Designing a minibinder for the addiction module toxin RelE from Micrococcales

Target sequence: MKPLDFSPLADEKWAYIVEHDRKLAEAIDPVFDRIESGALPGQMFDNHARFTTVRVHGRDEICAVVWEVKDDHLYVVYVGRSPVS

Starting binder, the first baseline: SDKERALNDLVNLVKESSKKVNVSESVKKAFVFLAKEIVKAFLEKPIEEAKKIAEEKYQEQVKKYGFNEKEKKQVRKVADTLVDESEDIKKVNN

In silico complex, binder last:
């Protein structure tokens, strides 16, 4: 099992979400656990980064998590709103 | 850089998400076009200039396809989210 790490950009976005949007943070947090455990392989972009989308119950908003599989860790590169809902 | 990569991944998100959404083909084409043009603007230009380009490209797509009010709202939401997320990415550590 590879540890999950965050880019400085993803870390800053995640910290903002945790501080300002509790419901979204609660929806995203289990996704990080599933990525780290390998339970969520995600879909793959052409550049081999992986992604998944997250919907908050009762909202139209969809967020995305984008990560890479590195040699010795998983690396979250983006957390934020998906433009297409 | 991490910023450049994140901006390009917004385009990838739009491409993949557009395959799954229940909108017209013209709206899907506008989504992908706007993602490419807006992200390109944020990669190449200062934020305020990139926002101006984003608005110009949105209006261009509305004119090109003759979108009705529902379609305008759909495309506006995507364009605005692209602008907001691109701005956030560029401002990290500022």
């Amino acid at each position: 099992m590879k540890p999950l790490d965050f880019s400085p950009l993803a870390d800053e976005k995640w910290a903002y979400i945790v501080e300002h949007d509790r419901k979204l943070a609660e929806a995203i947090d289990p996704v990080f656990d599933r990525i780290e455990s390998g339970a969520l392989p995600g879909q793959m972009f052409d550049n081999h980064a992986r992604f998944t989308t997250v919907r908050v119950h009762g909202r139209d908003e969809i967020c995305a998590v984008v990560w890479e599989v590195k040699d010795d860790h998983l690396y979250v590169v983006y957390v934020g709103r998906s433009p297409v809902s | 850089s991490d910023k450049e990569r994140a901006l390009n991944d917004l385009v990838n998100l739009v491409k993949e998400s557009s395959k799954k959404v229940n909108v017209s083909e013209s709206v899907k084409k506008a989504f992908v076009f706007l993602a490419k043009e807006i992200v390109k603007a944020f990669l190449e230009k200062p934020i305020e200039e990139a926002k101006k380009i984003a608005e110009e490209k949105y209006q261009e797509q509305v004119k090109k396809y003759g979108f009705n009010e529902k379609e305008k709202k759909q495309v506006r939401k995507v364009a605005d989210t692209l602008v907001d997320e691109s701005e956030d990415i560029k401002k990290v550590n500022n």

All structures and binding changes described here are computed predictions, not measurements.

1. Problem: Asp84, in the binder's fourth helix, forms a salt bridge with target Arg81. In the model, does Asp84Tyr tighten or loosen the complex? Solution: Neither; predicted binding is about the same, and the baseline stays. The uncharged tyrosine only grazes Arg81, which suggests that this salt bridge contributes little.

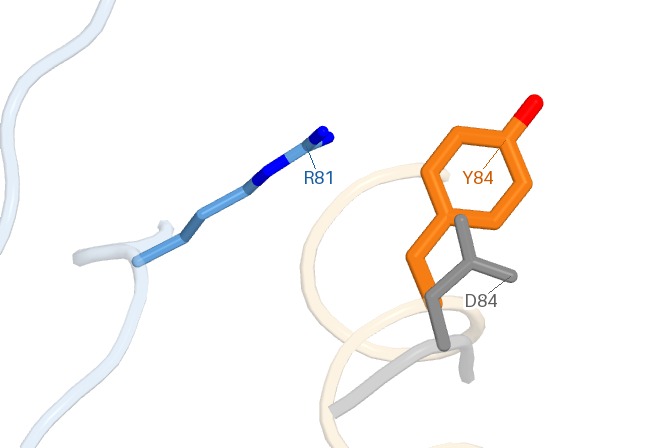
Asp84Tyr beside target Arg81, with the old side chain in gray, the new one in orange and target residues in blue. Here and below, any dashes link polar atoms that lie close in one sampled model; the text counts only contacts that most of the models share.

2. Problem: Asp2, near the start of the binder's first helix, brushes target Ser7, Pro8, Leu9 and Tyr75. Would Asp2Thr be preferred over the baseline for engaging the target? Solution: No; neither is predicted to bind better, so Asp2 stays. Threonine rests against target Leu9, but a small contact at the helix tip probably adds little.

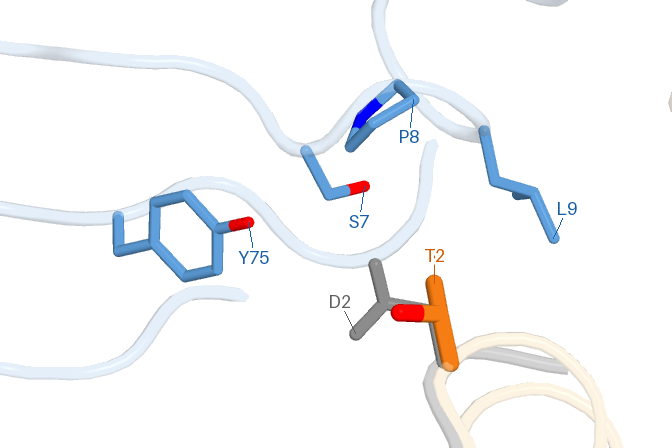
Asp2Thr with target Ser7, Pro8, Leu9 and Tyr75.

3. Problem: Binder Asp2 again has only its glancing contacts with target Ser7, Pro8, Leu9 and Tyr75. Say whether Asp2Leu affects predicted binding. Solution: It doesn't appear to, and the baseline stands. Leucine meets target Pro8, while binder Ile89 loses touch with target Leu9. With charged, polar and nonpolar side chains faring alike, this position seems tolerant.

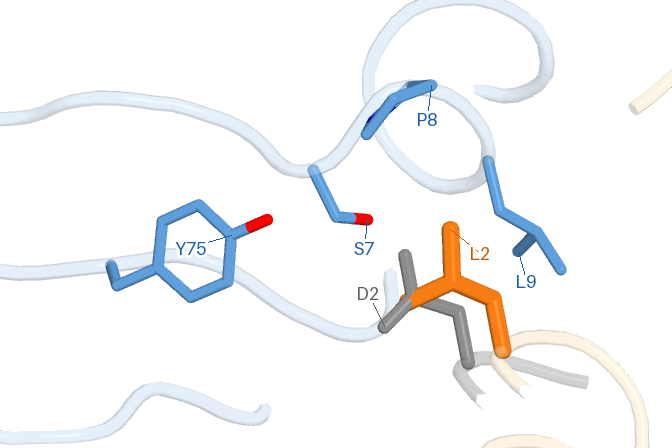
Asp2Leu with target Ser7, Pro8, Leu9 and Tyr75.

4. Problem: Asp9, in the binder's first helix, lies against target Phe45 and hydrogen-bonds to Asn47. Does Asp9Tyr strengthen predicted binding? Solution: Yes, it does, and this design becomes the baseline. Tyrosine gives up the Asn47 bond but spreads across target Phe45, Ala49, Val66, Glu68 and Val77, and hydrogen-bonds to Glu68. Its ring probably suits this largely nonpolar strand surface better than a short, charged side chain does. Elsewhere, binder Asp2 settles against target Ser7, and binder Glu85 against target Gly80.

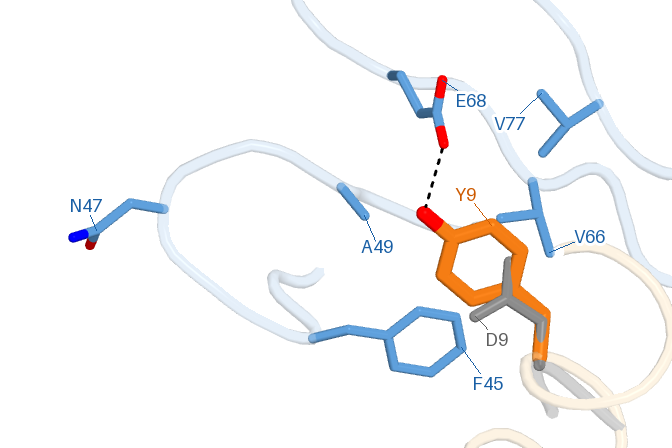
Asp9Tyr with target Phe45, Asn47, Ala49, Val66, Glu68 and Val77.

5. Problem: Val21, in the loop after the binder's first helix, touches target Val84. If Val21Ile were built, would it be expected to beat the baseline, which now carries Tyr9? Solution: Probably not; they would be about even, so Val21 stays. Isoleucine makes the same contact, and its extra carbon apparently finds nothing useful to cover.

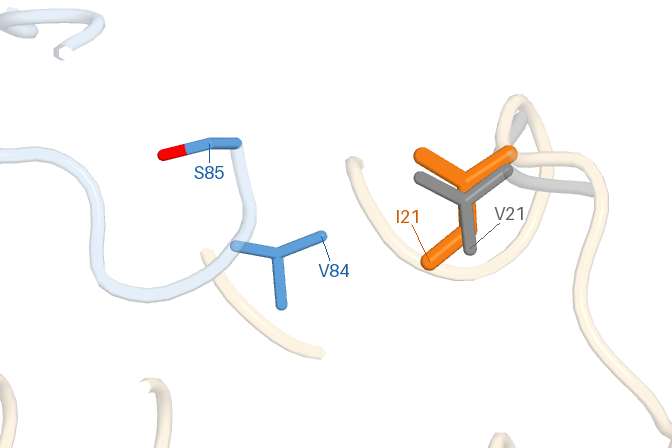
Val21Ile with target Val84 and Ser85.

6. Problem: Arg5, in the binder's first helix, lies along target Glu68 and forms a salt bridge with it. In the model, does Arg5Tyr tighten or loosen the complex? Solution: It loosens the modelled complex greatly and is dropped. The tyrosine finds no lasting partner. Binder Tyr9 also stops resting against Glu68, and binder Asp2 loses its contact with target Ser7 and a hydrogen bond to Tyr75. The charge pair likely anchors this end of the helix.

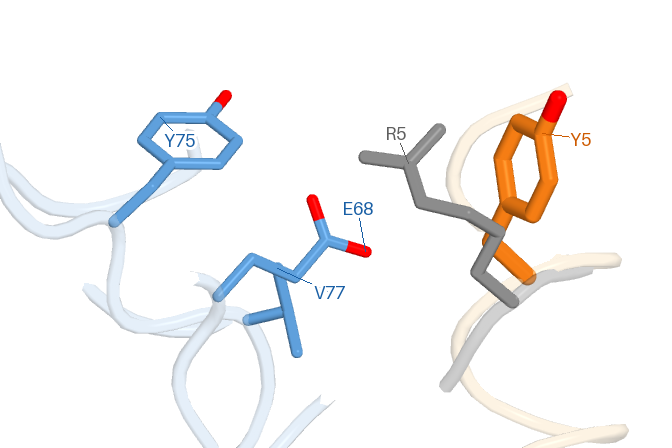
Arg5Tyr with target Glu68, Tyr75 and Val77.

7. Problem: Binder Tyr9 covers target Phe45, Ala49, Val66, Glu68 and Val77, with a hydrogen bond to Glu68. Would Tyr9His be preferred over the baseline? Solution: No, the baseline is predicted to bind better and is kept. Histidine retains only Val66 and Val77, and binder Arg5 lies less closely against Glu68. The smaller, more polar ring seems unable both to span the patch and to reach the glutamate.

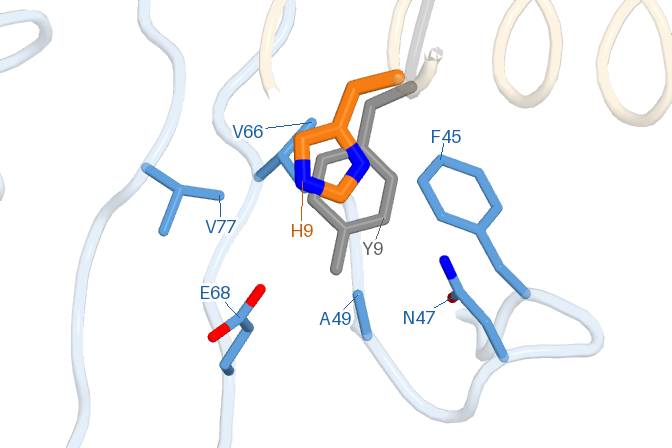
Tyr9His with target Phe45, Ala49, Val66, Glu68 and Val77.

8. Problem: Glu85, in the binder's fourth helix, forms salt bridges with target Lys13 and Arg81, hydrogen-bonds to Tyr78 and lies against Gly80 and Arg81. Say whether Glu85Ile affects predicted binding. Solution: It doesn't appear to, so Glu85 stays. Isoleucine loses the polar bonds but sits against target Tyr78, Arg81 and Pro83, while several nearby nonpolar contacts shift. The new packing may offset the lost bonds, or those bonds may be worth less than they look.

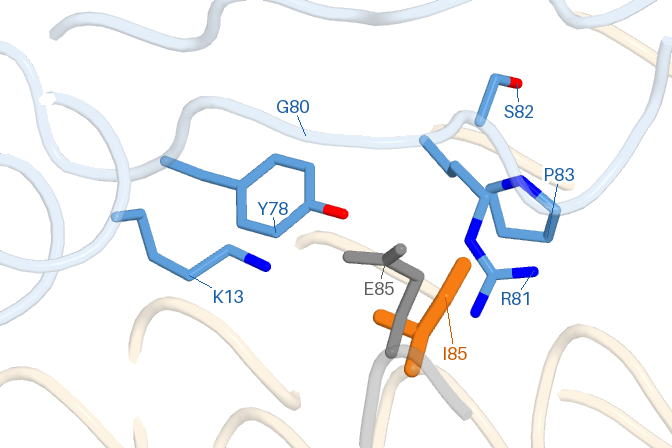
Glu85Ile with target Lys13, Tyr78, Gly80, Arg81 and Pro83.

9. Problem: Leu13, midway along the binder's first helix, nestles among target Phe45, Phe51, Ala64, Val66 and Tyr78. Does Leu13Thr strengthen predicted binding? Solution: No, it gets weaker, and Leu13 stays. Threonine reaches only Phe51. Shorter and partly polar, it probably leaves this hydrophobic pocket underfilled.

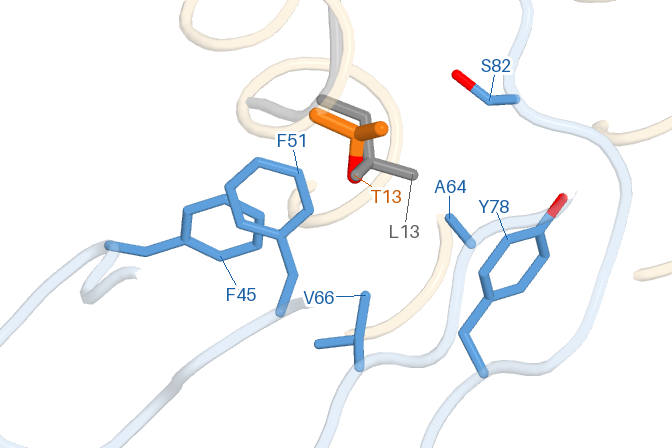
Leu13Thr with target Phe45, Phe51, Ala64, Val66 and Tyr78.

10. Problem: Lys77, in the binder's fourth helix, makes only faint contact with target Ser85. If Lys77Tyr were built, would it be expected to beat the baseline? Solution: Probably not; they would be roughly level, so the baseline stands. Tyrosine merely skims target Glu61, Pro83 and Ser85, apparently too far out on the rim for its ring to help.

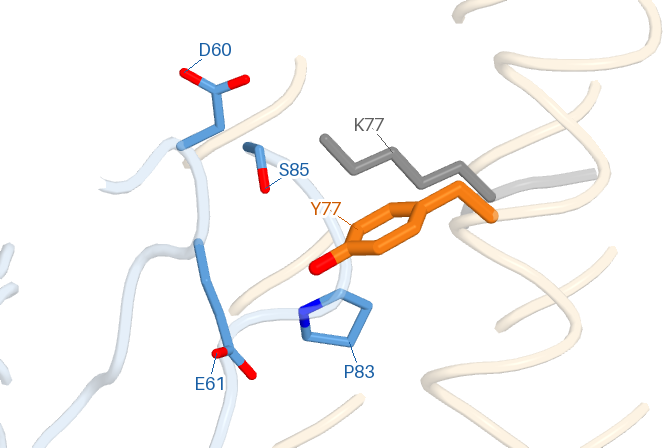
Lys77Tyr with target Glu61, Pro83 and Ser85.

11. Problem: Asn12, in the binder's first helix, rests on target Phe45. In the model, does Asn12Val tighten or loosen the complex? Solution: It loosens the modelled complex sharply, so Asn12 stays. Valine still touches Phe45, but binder Glu16 loses that ring and binder Asp2 leaves target Ser7. These shifts hardly explain so large a drop, though valine's branching close to the backbone may fit poorly here.

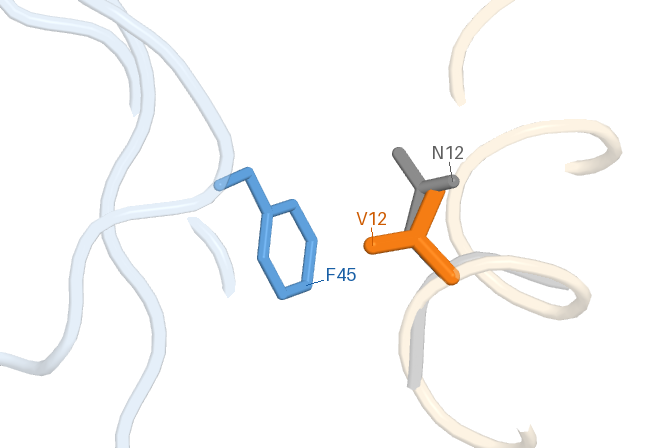
Asn12Val beside target Phe45.

12. Problem: Val14, in the binder's first helix, sits against target Pro83 and Val84. Would Val14Phe be preferred over the baseline? Solution: No, the baseline is predicted to bind far better and is kept. Phenylalanine holds Pro83 but loses Val84. New polar links appear, including a salt bridge from binder Lys77 to target Asp60, while binder Asp2 and Arg5 lose contacts. The bulky ring plausibly crowds the target's tail and shifts the whole helix.

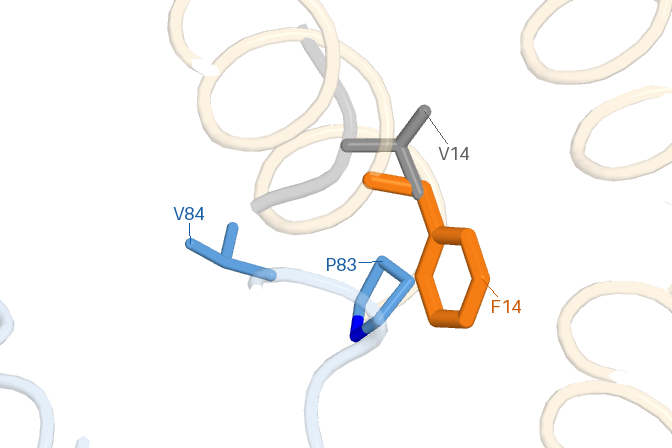
Val14Phe with target Pro83 and Val84.

13. Problem: Binder Lys77 still just brushes target Ser85. Say whether Lys77Thr affects predicted binding. Solution: It doesn't appear to, and Lys77 stays. Threonine makes no consistent contact with the target. Since lysine, tyrosine and threonine perform alike, this position probably bears little of the interface.

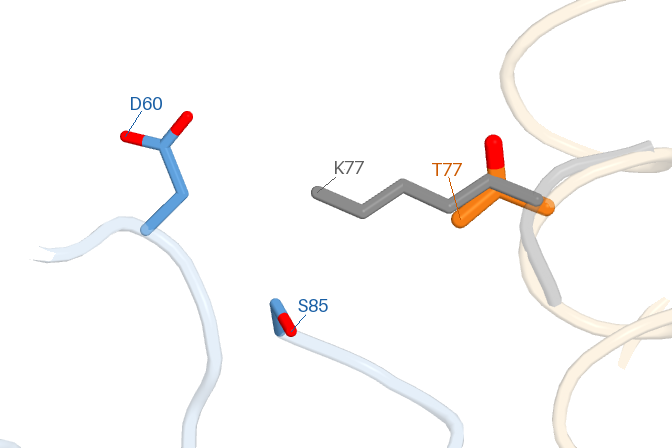
Lys77Thr with target Asp60 and Ser85.

14. Problem: Binder Leu13 occupies the pocket lined by target Phe45, Phe51, Ala64, Val66 and Tyr78. Does Leu13Arg strengthen predicted binding? Solution: No, it gets much weaker, and the change is dropped. Arginine keeps only the phenylalanines, and binder Glu16 loses contact with Phe45. A charge with no partner is likely costly in such nonpolar surroundings.

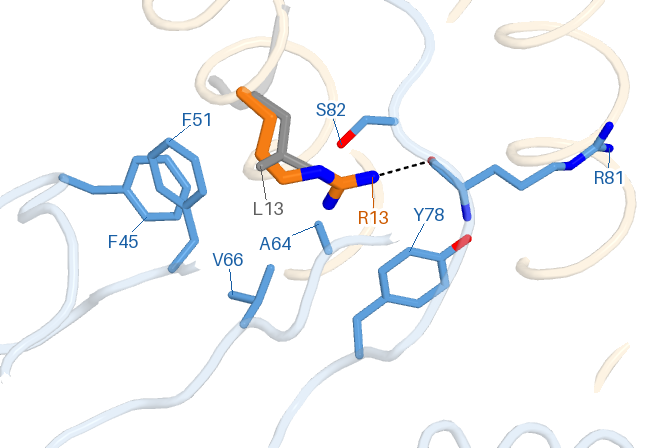
Leu13Arg with target Phe45, Phe51, Ala64, Val66 and Tyr78.

15. Problem: Binder Leu13 has the same neighbors, target Phe45, Phe51, Ala64, Val66 and Tyr78. If Leu13Tyr were built, would it be expected to beat the baseline? Solution: Probably not; it would fall far short, so Leu13 stays. Tyrosine keeps Phe45, Phe51 and Ala64, adds Thr53, Ser82 and Pro83, and hydrogen-bonds to Ser82. However, it loses Val66 and Tyr78, and binder Asp2 and Arg5 lose contacts too. The ring seems too large to sit where leucine does, so a wider reach need not mean a better fit.

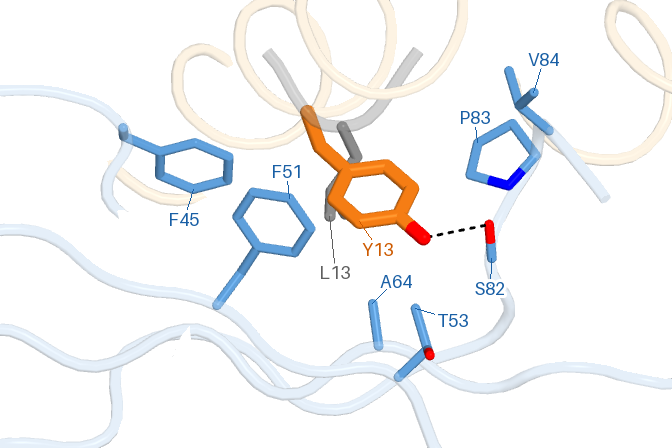
Leu13Tyr with target Phe45, Phe51, Thr53, Ala64, Ser82 and Pro83.

16. Problem: Ser17, late in the binder's first helix, touches target Val84. In the model, does Ser17Pro tighten or loosen the complex? Solution: It loosens the modelled complex and is set aside. Proline still touches Val84, so contacts do not explain the loss. It lacks the backbone hydrogen needed for helical hydrogen bonding and may strain the helix.

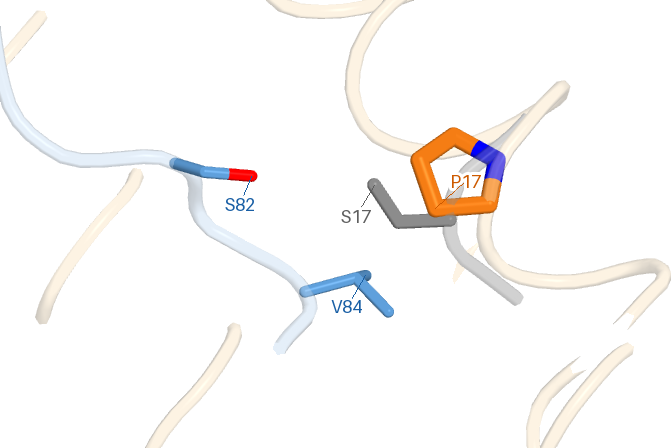
Ser17Pro with target Ser82 and Val84.

17. Problem: Binder Ser17 again rests against target Val84. Would Ser17Gln be preferred over the baseline? Solution: Yes, it is predicted to bind better and becomes the baseline. Glutamine has the same partner, Val84, so no new contact accounts for the gain. It favors helices more than serine does, and far more than proline, so it may steady this stretch.

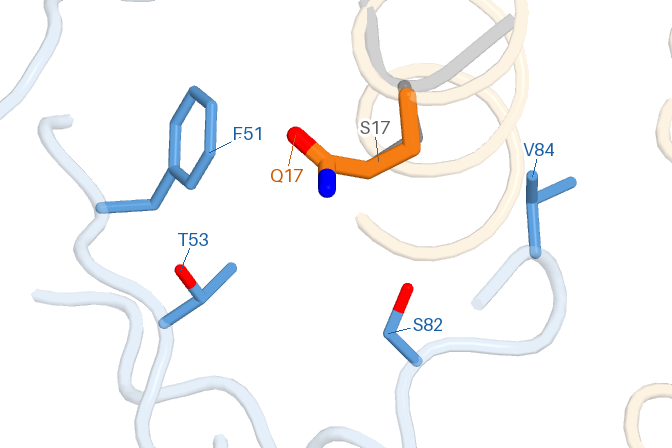
Ser17Gln with target Phe51, Thr53, Ser82 and Val84.

The best design overall carries Asp9Tyr/Ser17Gln. It is predicted to bind far better than the starting binder, and its interface is modelled with confidence.

Final sequence: SDKERALNYLVNLVKEQSKKVNVSESVKKAFVFLAKEIVKAFLEKPIEEAKKIAEEKYQEQVKKYGFNEKEKKQVRKVADTLVDESEDIKKVNN

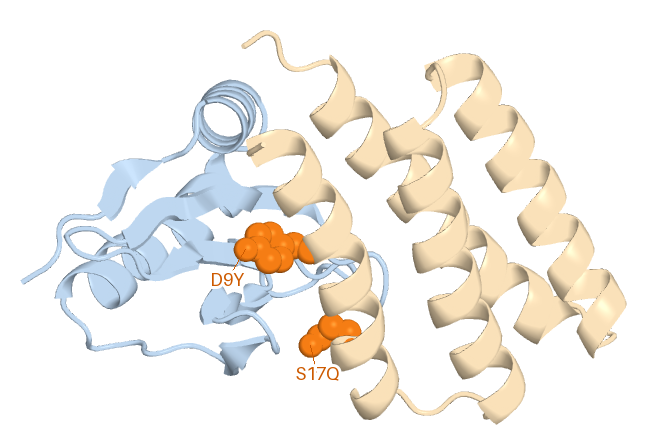
The whole final complex, with the target in pale blue, the binder in pale orange and the side chains that differ from the start as orange spheres.

The predictions favor a binder whose first helix fits closely against the target's strands. At binder position 9, they favor tyrosine, which covers the nonpolar patch around target Phe45, Val66 and Val77 and bonds to Glu68. Arginine at position 5 pairs with that same glutamate. Position 13 calls for a medium-sized hydrophobic side chain, with leucine suiting the pocket by target Phe45, Phe51 and Tyr78. Beside target Pro83 and Val84, the predictions favor a compact valine at 14 and a helix-friendly glutamine at 17. Asparagine is best kept at 12, though the reason is unclear.

The modelled results argue against removing the charge at binder position 5, smaller polar residues at 9, valine at 12, a bulky ring at 14 and proline at 17. At 13, they disfavor short polar, charged and oversized side chains alike. Positions 2, 21, 77, 84 and 85 tolerate the changes tried without gaining from them, even where salt bridges are lost, so the predictions put a close fit along the first helix ahead of extra contacts at the rim.